# Side-chain swaps in a minibinder against a Nocardia pyridoxamine 5'-phosphate oxidase family protein

The target was a pyridoxamine 5'-phosphate oxidase family protein from Nocardia.

Target sequence: MGARDAAGRRRAENTPAHVSRDLTTTESLRLLAGVRFGRIVYSRYALPTIRPVNHLVDGETIIVHAERAAGLAPERQVVAYEADTLDEDTRRGWCVIVTGTSDRVTDPAEIDRYRGQLCAWLPGPRDHFVRIEPDIITGIEFVDPDDPRLA

Starting binder: MSDDMLRRLRDVLREALQAKGIRDPKEIEELIELLVFIVRRKKPQFGGPDDPDGDEFVEAFIRAFERALEERRRRHH

Predicted starting complex, target first:
């Protein structure tokens, strides 16, 4: 559908050429799994702190390399995680925001597996992983008005 | 972002977090501030000539949270 009806919207030269759609939890996790890094957001000294980190998705959890998240508690801490492909020029892309709780990964077998799977973009030890258990996974995607996924 | 839009965002986030069973009010307020921090950083990156402040981005997230709440309330009546 390349145009909107006149009853609800005008076909307008001034209307942005995009619409948003909500992503399901499954779509959001799939999109997160398709990119190699995002941003972990947490409180440090009562102020929001944001750090870029590499991640992987394991089931419905997000595994990140904690060495890039200075001041993140080794015990349970509430966090947010964000990844996106938003493009200012095309005004397209998706954004996924996760809230949840981080805890340190302590099982040696899991650490070994994650070390092999998670490609860090800086050299150094890769044994400090945290697992984010999601509470809320919210995703949006900005697409063409004709996108068949809008139904 | 207007004071009204910010208040709407905070209110919907609080309700969504409460609906997920997060009971500690301190953790709820902490998560709200983290989410608001994220949204504020992203909205200018998505603005365009007709929406220089990126308000459509914020509205999209508000609606996504409102839909999640409405779906949950139908299941729990």
């Amino acid at each position: 559908m390349g145009a909107r009806d006149a009853a609800g919207r005008r076909r307008a030269e001034n209307t942005p050429a995009h619409v948003s759609r909500d992503l399901t939890t499954t779509e959001s996790l799939r999109l997160l799994a398709g990119v190699r890094f995002g941003r972990i957001v947490y409180s440090r000294y009562a102020l929001p702190t944001i750090r870029p980190v590499n991640h992987l998705v394991d089931g419905e959890t997000i595994i990140v390399h904690a060495e890039r998240a200075a001041g993140l508690a080794p015990e349970r801490q509430v966090v947010a995680y964000e990844a996106d492909t938003l493009d200012e020029d095309t005004r397209r892309g998706w954004c996924v925001i996760v809230t949840g709780t981080s805890d340190r990964v302590t099982d040696p077998a899991e650490i070994d597996r994650y070390r092999g799977q998670l490609c860090a973009w800086l050299p150094g030890p890769r044994d400090h992983f945290v697992r984010i258990e999601p509470d809320i996974i919210t995703g949006i995607e900005f697409v063409d008005p004709d996108d068949p996924r809008l139904a | 972002m207007s004071d009204d839009m910010l208040r709407r965002l905070r209110d919907v986030l609080r309700e969504a977090l409460q609906a997920k069973g997060i009971r500690d009010p301190k953790e709820i307020e902490e998560l709200i501030e983290l989410l608001v921090f994220i949204v504020r950083r992203k909205k200018p990156q998505f603005g365009g000539p007709d929406d220089p402040d990126g308000d459509e981005f914020v509205e999209a997230f508000i609606r996504a949270f409102e839909r999640a709440l409405e779906e949950r309330r139908r299941r729990h009546h």

All structures, and all judgments of whether binding rose, fell or held, were computed rather than measured.

## Trial 1: A60->L and F65->H

In the binder's third helix, A60 lay against target I140 and F142, and F65 against I136 and T138. Introducing A60->L and F65->H sharply lowered predicted affinity relative to the starting design, the first baseline. L60 only grazed the target, H65 hydrogen-bonded to T138 but left I136, and the binder shifted. Crowding at 60, lost hydrophobic cover at 65, or both may have been responsible.

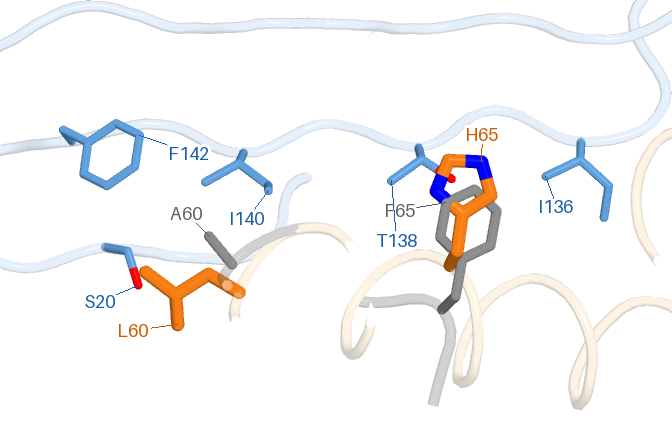
A60->L and F65->H near target I136, T138, I140 and F142, with old side chains gray, new ones orange and target residues blue. These views use one predicted model apiece and draw its polar contacts as dashes; the text counts only contacts that most of the models share.

## Trial 2: I22->F and D53->E

Both swaps fell in binder loops, where I22 touched target D135 and D53 had no steady partner. With the pair in place, modelled binding rose, and this became the baseline. F22 still touched D135, and E53 remained free of the target. The contacts did not explain the gain or assign it to either swap.

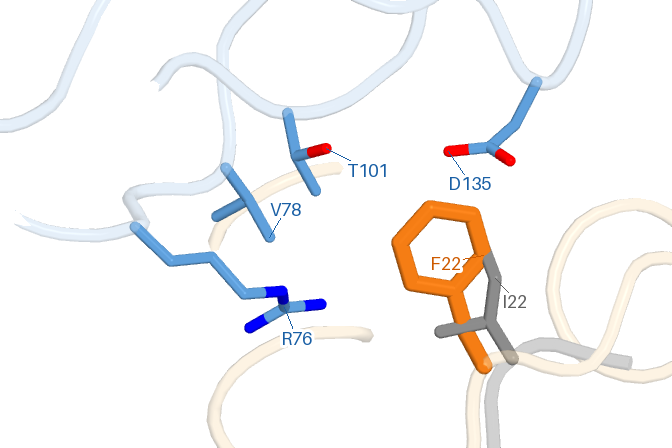
I22->F beside target R76, V78, T101 and D135.

## Trial 3: L34->D and R41->V

In the binder's second helix, L34 nestled among target V41, Y42, P48 and V79, while R41 lay against I50. The variant with L34->D and R41->V was expected to bind more weakly than the baseline. D34 kept only target V41, and the shorter side chain at 41 lost I50. Placing a carboxylate in a hydrophobic patch was probably costly, though either swap could have contributed.

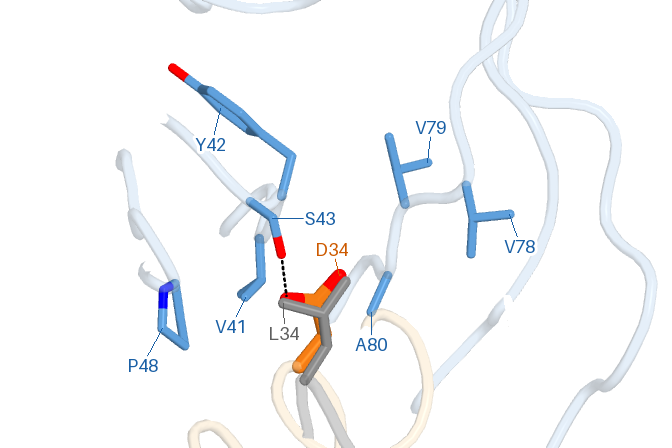
L34->D among target V41, Y42, P48 and V79.

## Trial 4: R67->H

Binder R67, in the third helix, rested against target D22. Introducing R67->H lowered predicted affinity. H67 scarcely reached D22, suggesting that in this design the shorter, mostly neutral side chain was a poorer partner for the acid.

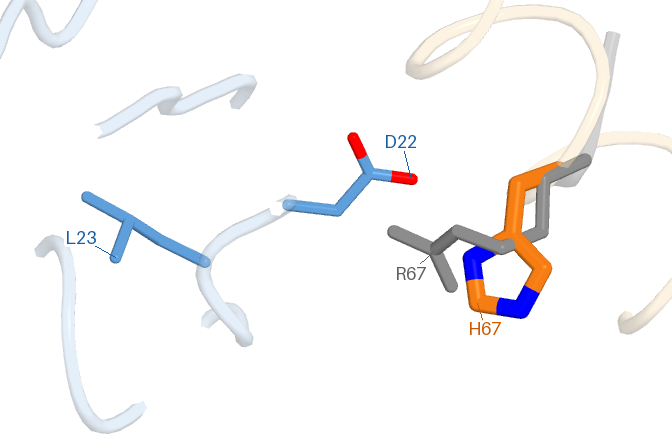
R67->H near target D22 and L23.

## Trial 5: E30->Q and G47->P

Binder E30, in the second helix, touched target S43 and V78, and the loop residue G47 made a backbone hydrogen bond to target R91. When E30->Q and G47->P were tried, binding dropped in the model. Q30 lost S43, while P47 kept the backbone bond. The lost contact or proline's constraint on the loop might have accounted for the drop.

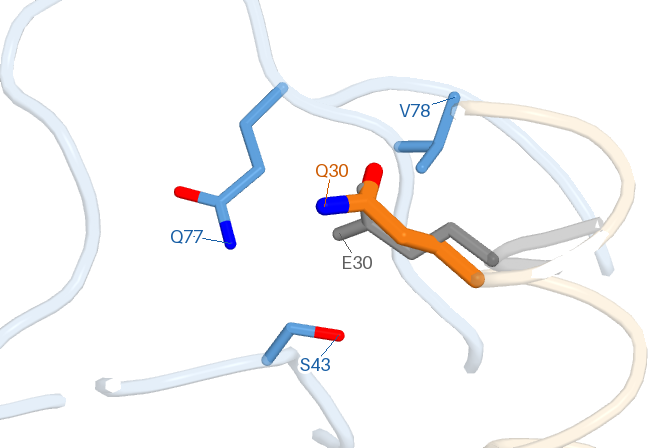
E30->Q beside target S43, Q77 and V78.

## Trial 6: Q45->T

Binder Q45, late in the second helix, brushed target L86 and R91. For Q45->T, the expectation was weaker binding than the baseline's. T45 met target E88, but the backbone bond from binder G47 to R91 disappeared. Threonine, which is β-branched and suits helices poorly, may have disturbed the adjoining turn.

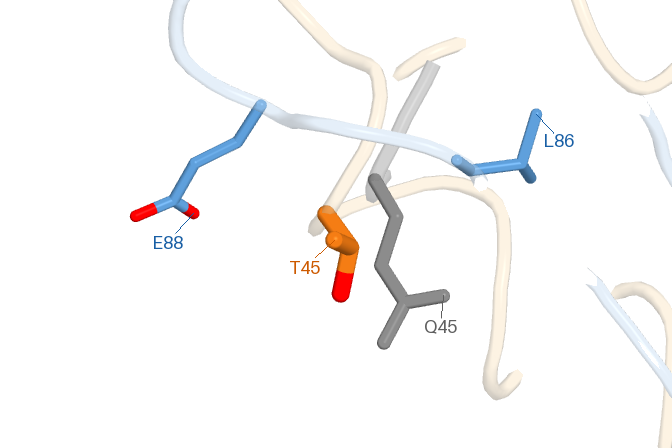
Q45->T near target L86 and E88.

## Trial 7: K42->H

Binder K42, in the second helix, formed salt bridges with target E82 and D84 but also lay near the positive R39. Introducing K42->H left predicted affinity about the same, and the baseline stayed. H42 hydrogen-bonded to E82 and touched D84 and L86. These contacts, with relief from the nearby like charge, plausibly offset the lost bridges.

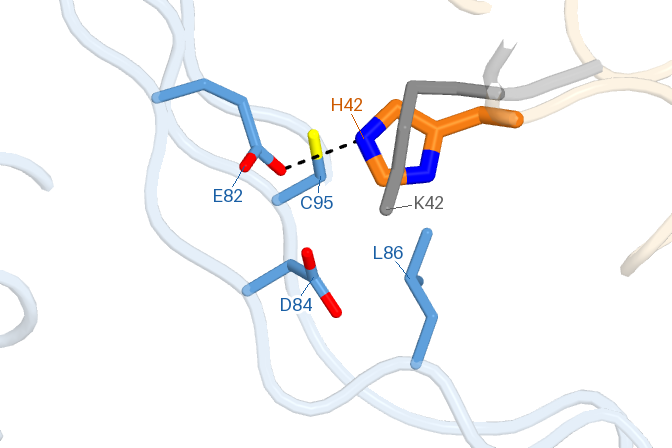
K42->H beside target E82, D84, L86 and C95.

## Trial 8: L35->M and A60->V

Binder L35, in the second helix, made glancing contact with target A80, I97 and T99, while A60 sat against I140. With L35->M and A60->V, modelled binding fell. M35 settled against I97 and V60 reached target S20, but binder R63 lost its hydrogen bond to S20. As in trial 1, extra bulk at 60 was a possible but unisolated cause.

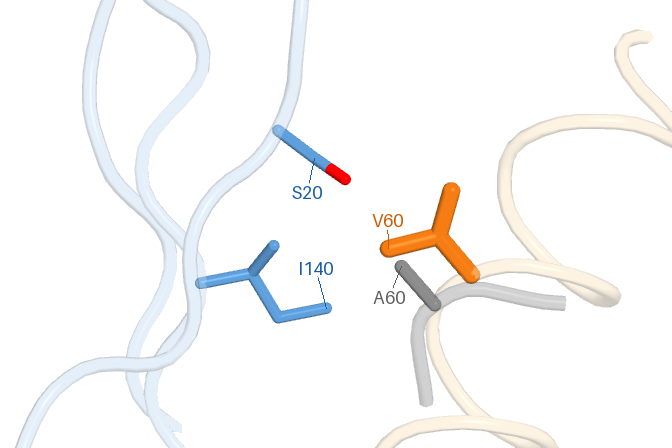
A60->V next to target S20 and I140.

## Trial 9: E27->H and L34->F

In the second helix, binder E27 formed a salt bridge with target R76 and touched V78, while L34 occupied the patch around target V41. The variant with E27->H and L34->F was expected to bind far more weakly than the baseline. H27 lost the bridge, and F34 kept V41 and P48 but not Y42 or V79. The ring perhaps fitted less well than leucine, although the lost charge pair could also have mattered.

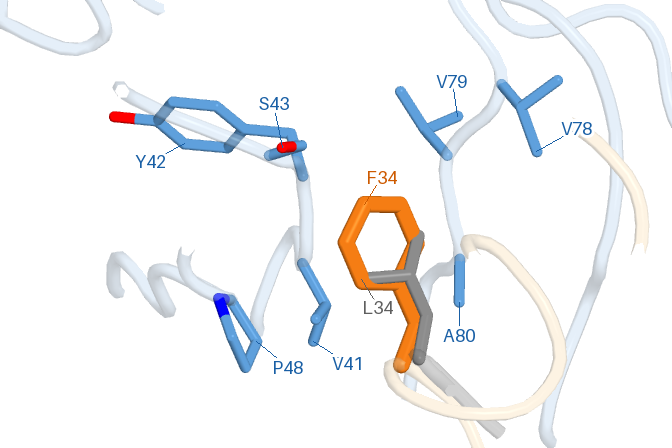
L34->F among target V41, Y42, P48 and V79.

## Trial 10: K42->R

The baseline's K42 paired with target E82 and D84, close to R39. Introducing K42->R roughly preserved predicted affinity, and lysine was retained. R42 reproduced both the salt bridges and the like-charge proximity. Taken with trial 7, this suggested a site tolerant of different hydrogen-bond donors.

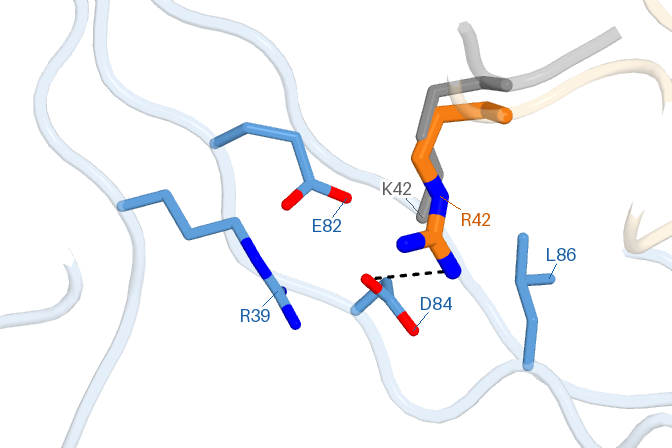
K42->R near target R39, E82, D84 and L86.

## Trial 11: F46->R

Binder F46, at the end of the second helix, lay against target L86 and F142. When F46->R was tried, computed binding dropped. R46 lost those hydrophobic contacts and sat near the like-charged target R91, which gained a salt bridge to binder E53 but lost its bond to G47. The site appeared to prefer a nonpolar group to a cation.

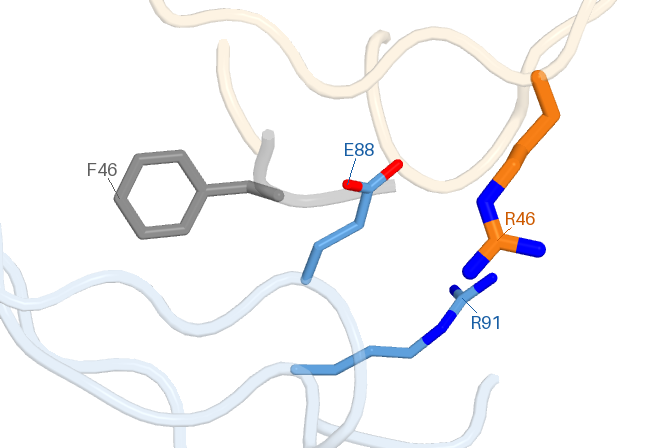
F46->R near target E88 and R91, with the old binder laid onto the new pose.

## Trial 12: Q45->N and R63->E

Binder Q45 lightly touched target L86 and R91, and R63, in the third helix, hydrogen-bonded to target S20. With Q45->N and R63->E, binding was expected to be much weaker than the baseline's. N45 only skimmed target E88, and E63 had no steady partner. Losing the S20 bond and shortening residue 45 were both plausible causes.

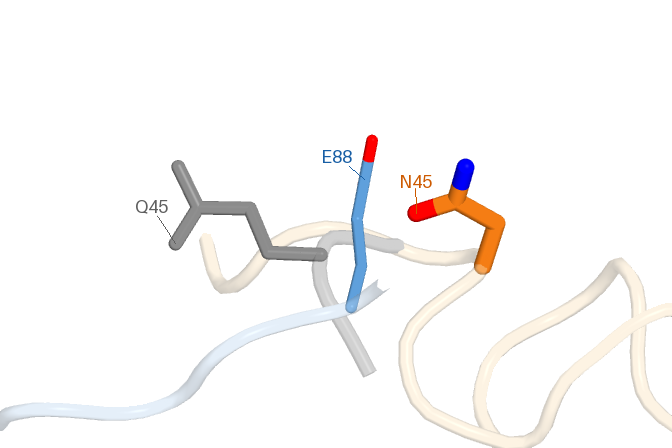
Q45->N near target E88, with the old binder laid onto the new pose.

## Trial 13: K20->V and L31->V

Binder K20, in the first helix, touched target I136, and L31, in the second, covered V78, V79 and T99. Introducing K20->V and L31->V greatly lowered predicted affinity. The binder shifted: V20 met target T99, G100, D135 and I136, V31 moved to Y42, and binder E27 lost its bridge to R76. The shorter side chains apparently could not hold the original seating, though their effects were not separated.

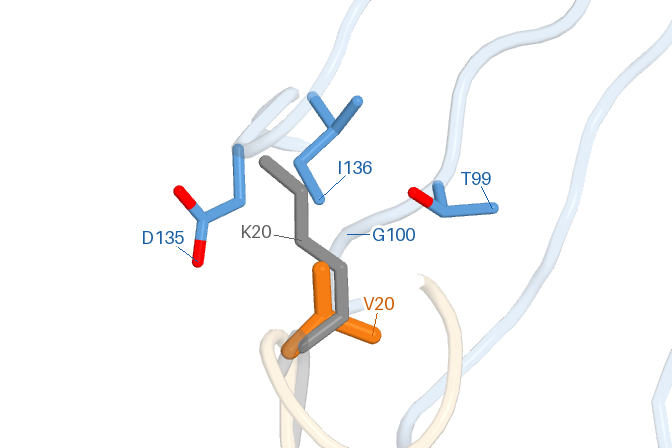
K20->V near target T99, G100, D135 and I136, with the old binder laid onto the new pose.

## Trial 14: E30->R and I38->M

In the second helix, binder E30 touched target S43 and V78, and I38 lay against V41, E82 and I97. With E30->R and I38->M, modelled binding declined. Both new residues kept these partners, and R30 hydrogen-bonded to S43, so the contacts offered no clear explanation.

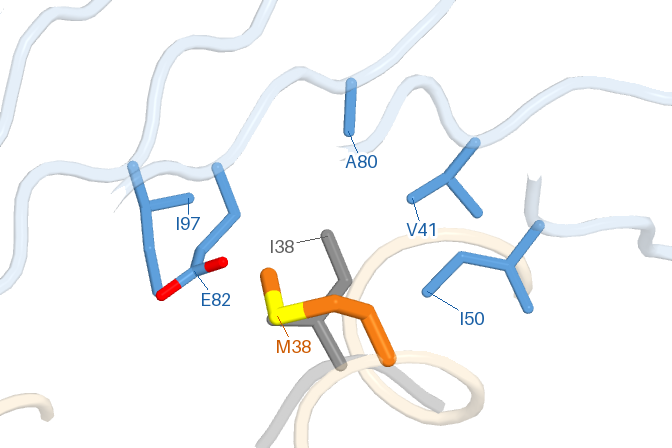
I38->M among target V41, I50, A80, E82 and I97.

## Trial 15: L35->F

Binder L35 lay just within reach of target A80, I97 and T99. The L35->F variant was expected to bind more strongly than the baseline, and replaced it. F35 rested firmly against I97. Elsewhere, binder K20 gained a hydrogen bond to the backbone of target D135, and binder R23 one to T101, while K42 lost its bridge to E82. The ring probably filled space that leucine had left open.

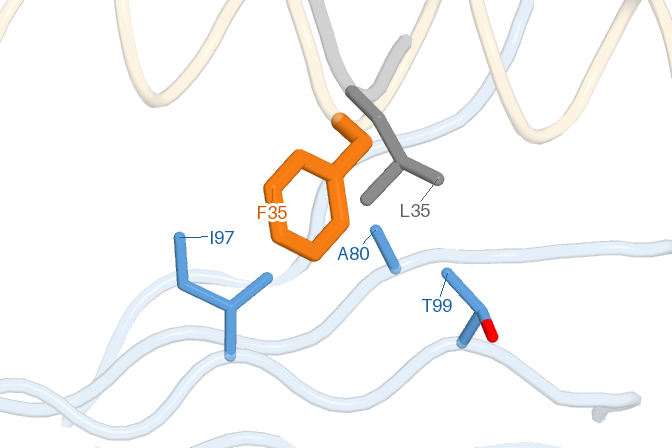
L35->F beside target A80, I97 and T99.

## Trial 16: F46->L and R67->H

In the new baseline, binder F46 touched target L86, R91 and F142, with a backbone bond to R91, while R67 only brushed D22. Introducing F46->L and R67->H kept predicted affinity about level, and neither was carried forward. L46 retained only L86, whereas H67, unlike in trial 4, hydrogen-bonded to D22. The swaps may have offset each other, or each mattered little in this background.

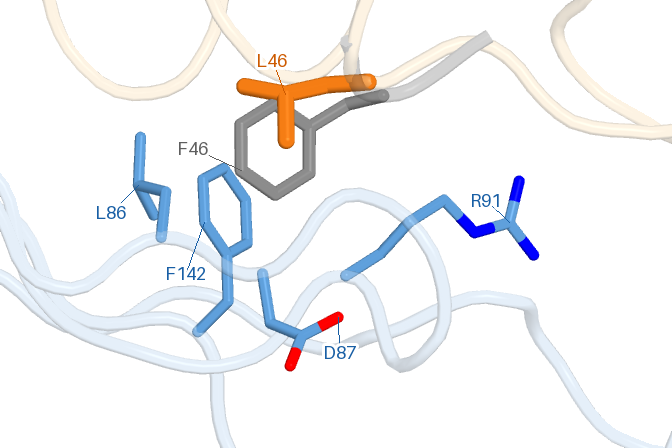
F46->L near target L86, D87, R91 and F142.

## Trial 17: L17->K and R67->S

Binder L17, in the first helix, lay against target I136, and R67 was marginally in touch with D22. When L17->K and R67->S were tried, modelled binding fell steeply. Neither new residue held a steady contact, the binder shifted, and its hydrogen bonds to target D135 and T101 vanished. Losing a hydrophobic anchor at 17 was a plausible cause, but the swap at 67 could have contributed.

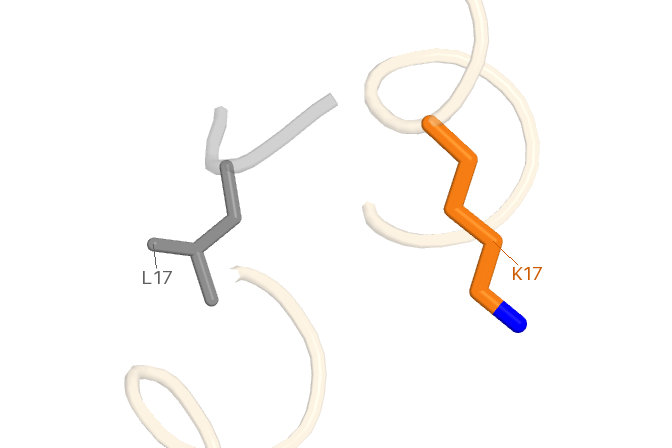
L17->K, with the old binder laid onto the new pose and no target residue close enough to be drawn.

## What the predictions favored

The best design came from trial 15 and carried I22->F, D53->E and L35->F. It was predicted to bind far better than the starting design, with a confidently modelled interface.

Final binder: MSDDMLRRLRDVLREALQAKGFRDPKEIEELIELFVFIVRRKKPQFGGPDDPEGDEFVEAFIRAFERALEERRRRHH

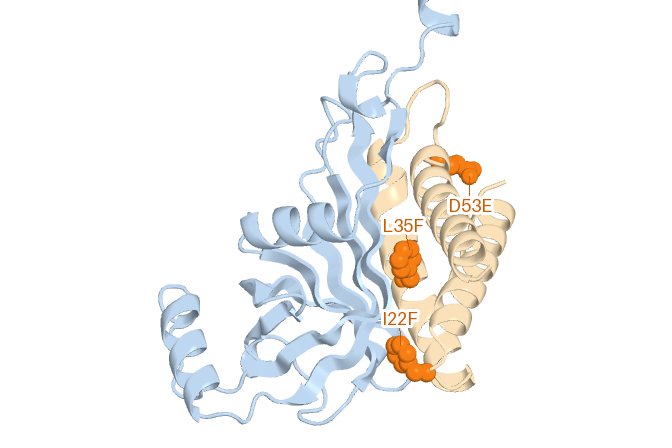
The final complex, with the target pale blue, the binder pale orange and side chains that differ from the start as orange spheres.

The predictions favored a broad hydrophobic face. Binder L31, L34, F35, F37 and I38 covered target V41, V78, V79 and I97, while F46, F57, F61 and F65 covered L86, C95, I136, T138, I140 and F142. Phenylalanine at 35 was the only gain traced to a single swap. Paired swaps gave more tentative support to leucine at 17, 31 and 34, a small residue at 60, and F22 with E53.

Around this face, the favored design kept polar partners: binder E27 for target R76, E30 for S43, R63 for S20 and K20 for the D135 backbone. Position 42 accepted lysine, arginine or histidine opposite E82 and D84. Glutamine was preferred at 45, and arginine at 67 when changed alone.

The predictions argued against a cation at 46 and threonine at 45 and, less directly, against charge at 17 or 34, added bulk at 60, and shorter side chains at 20 and 31.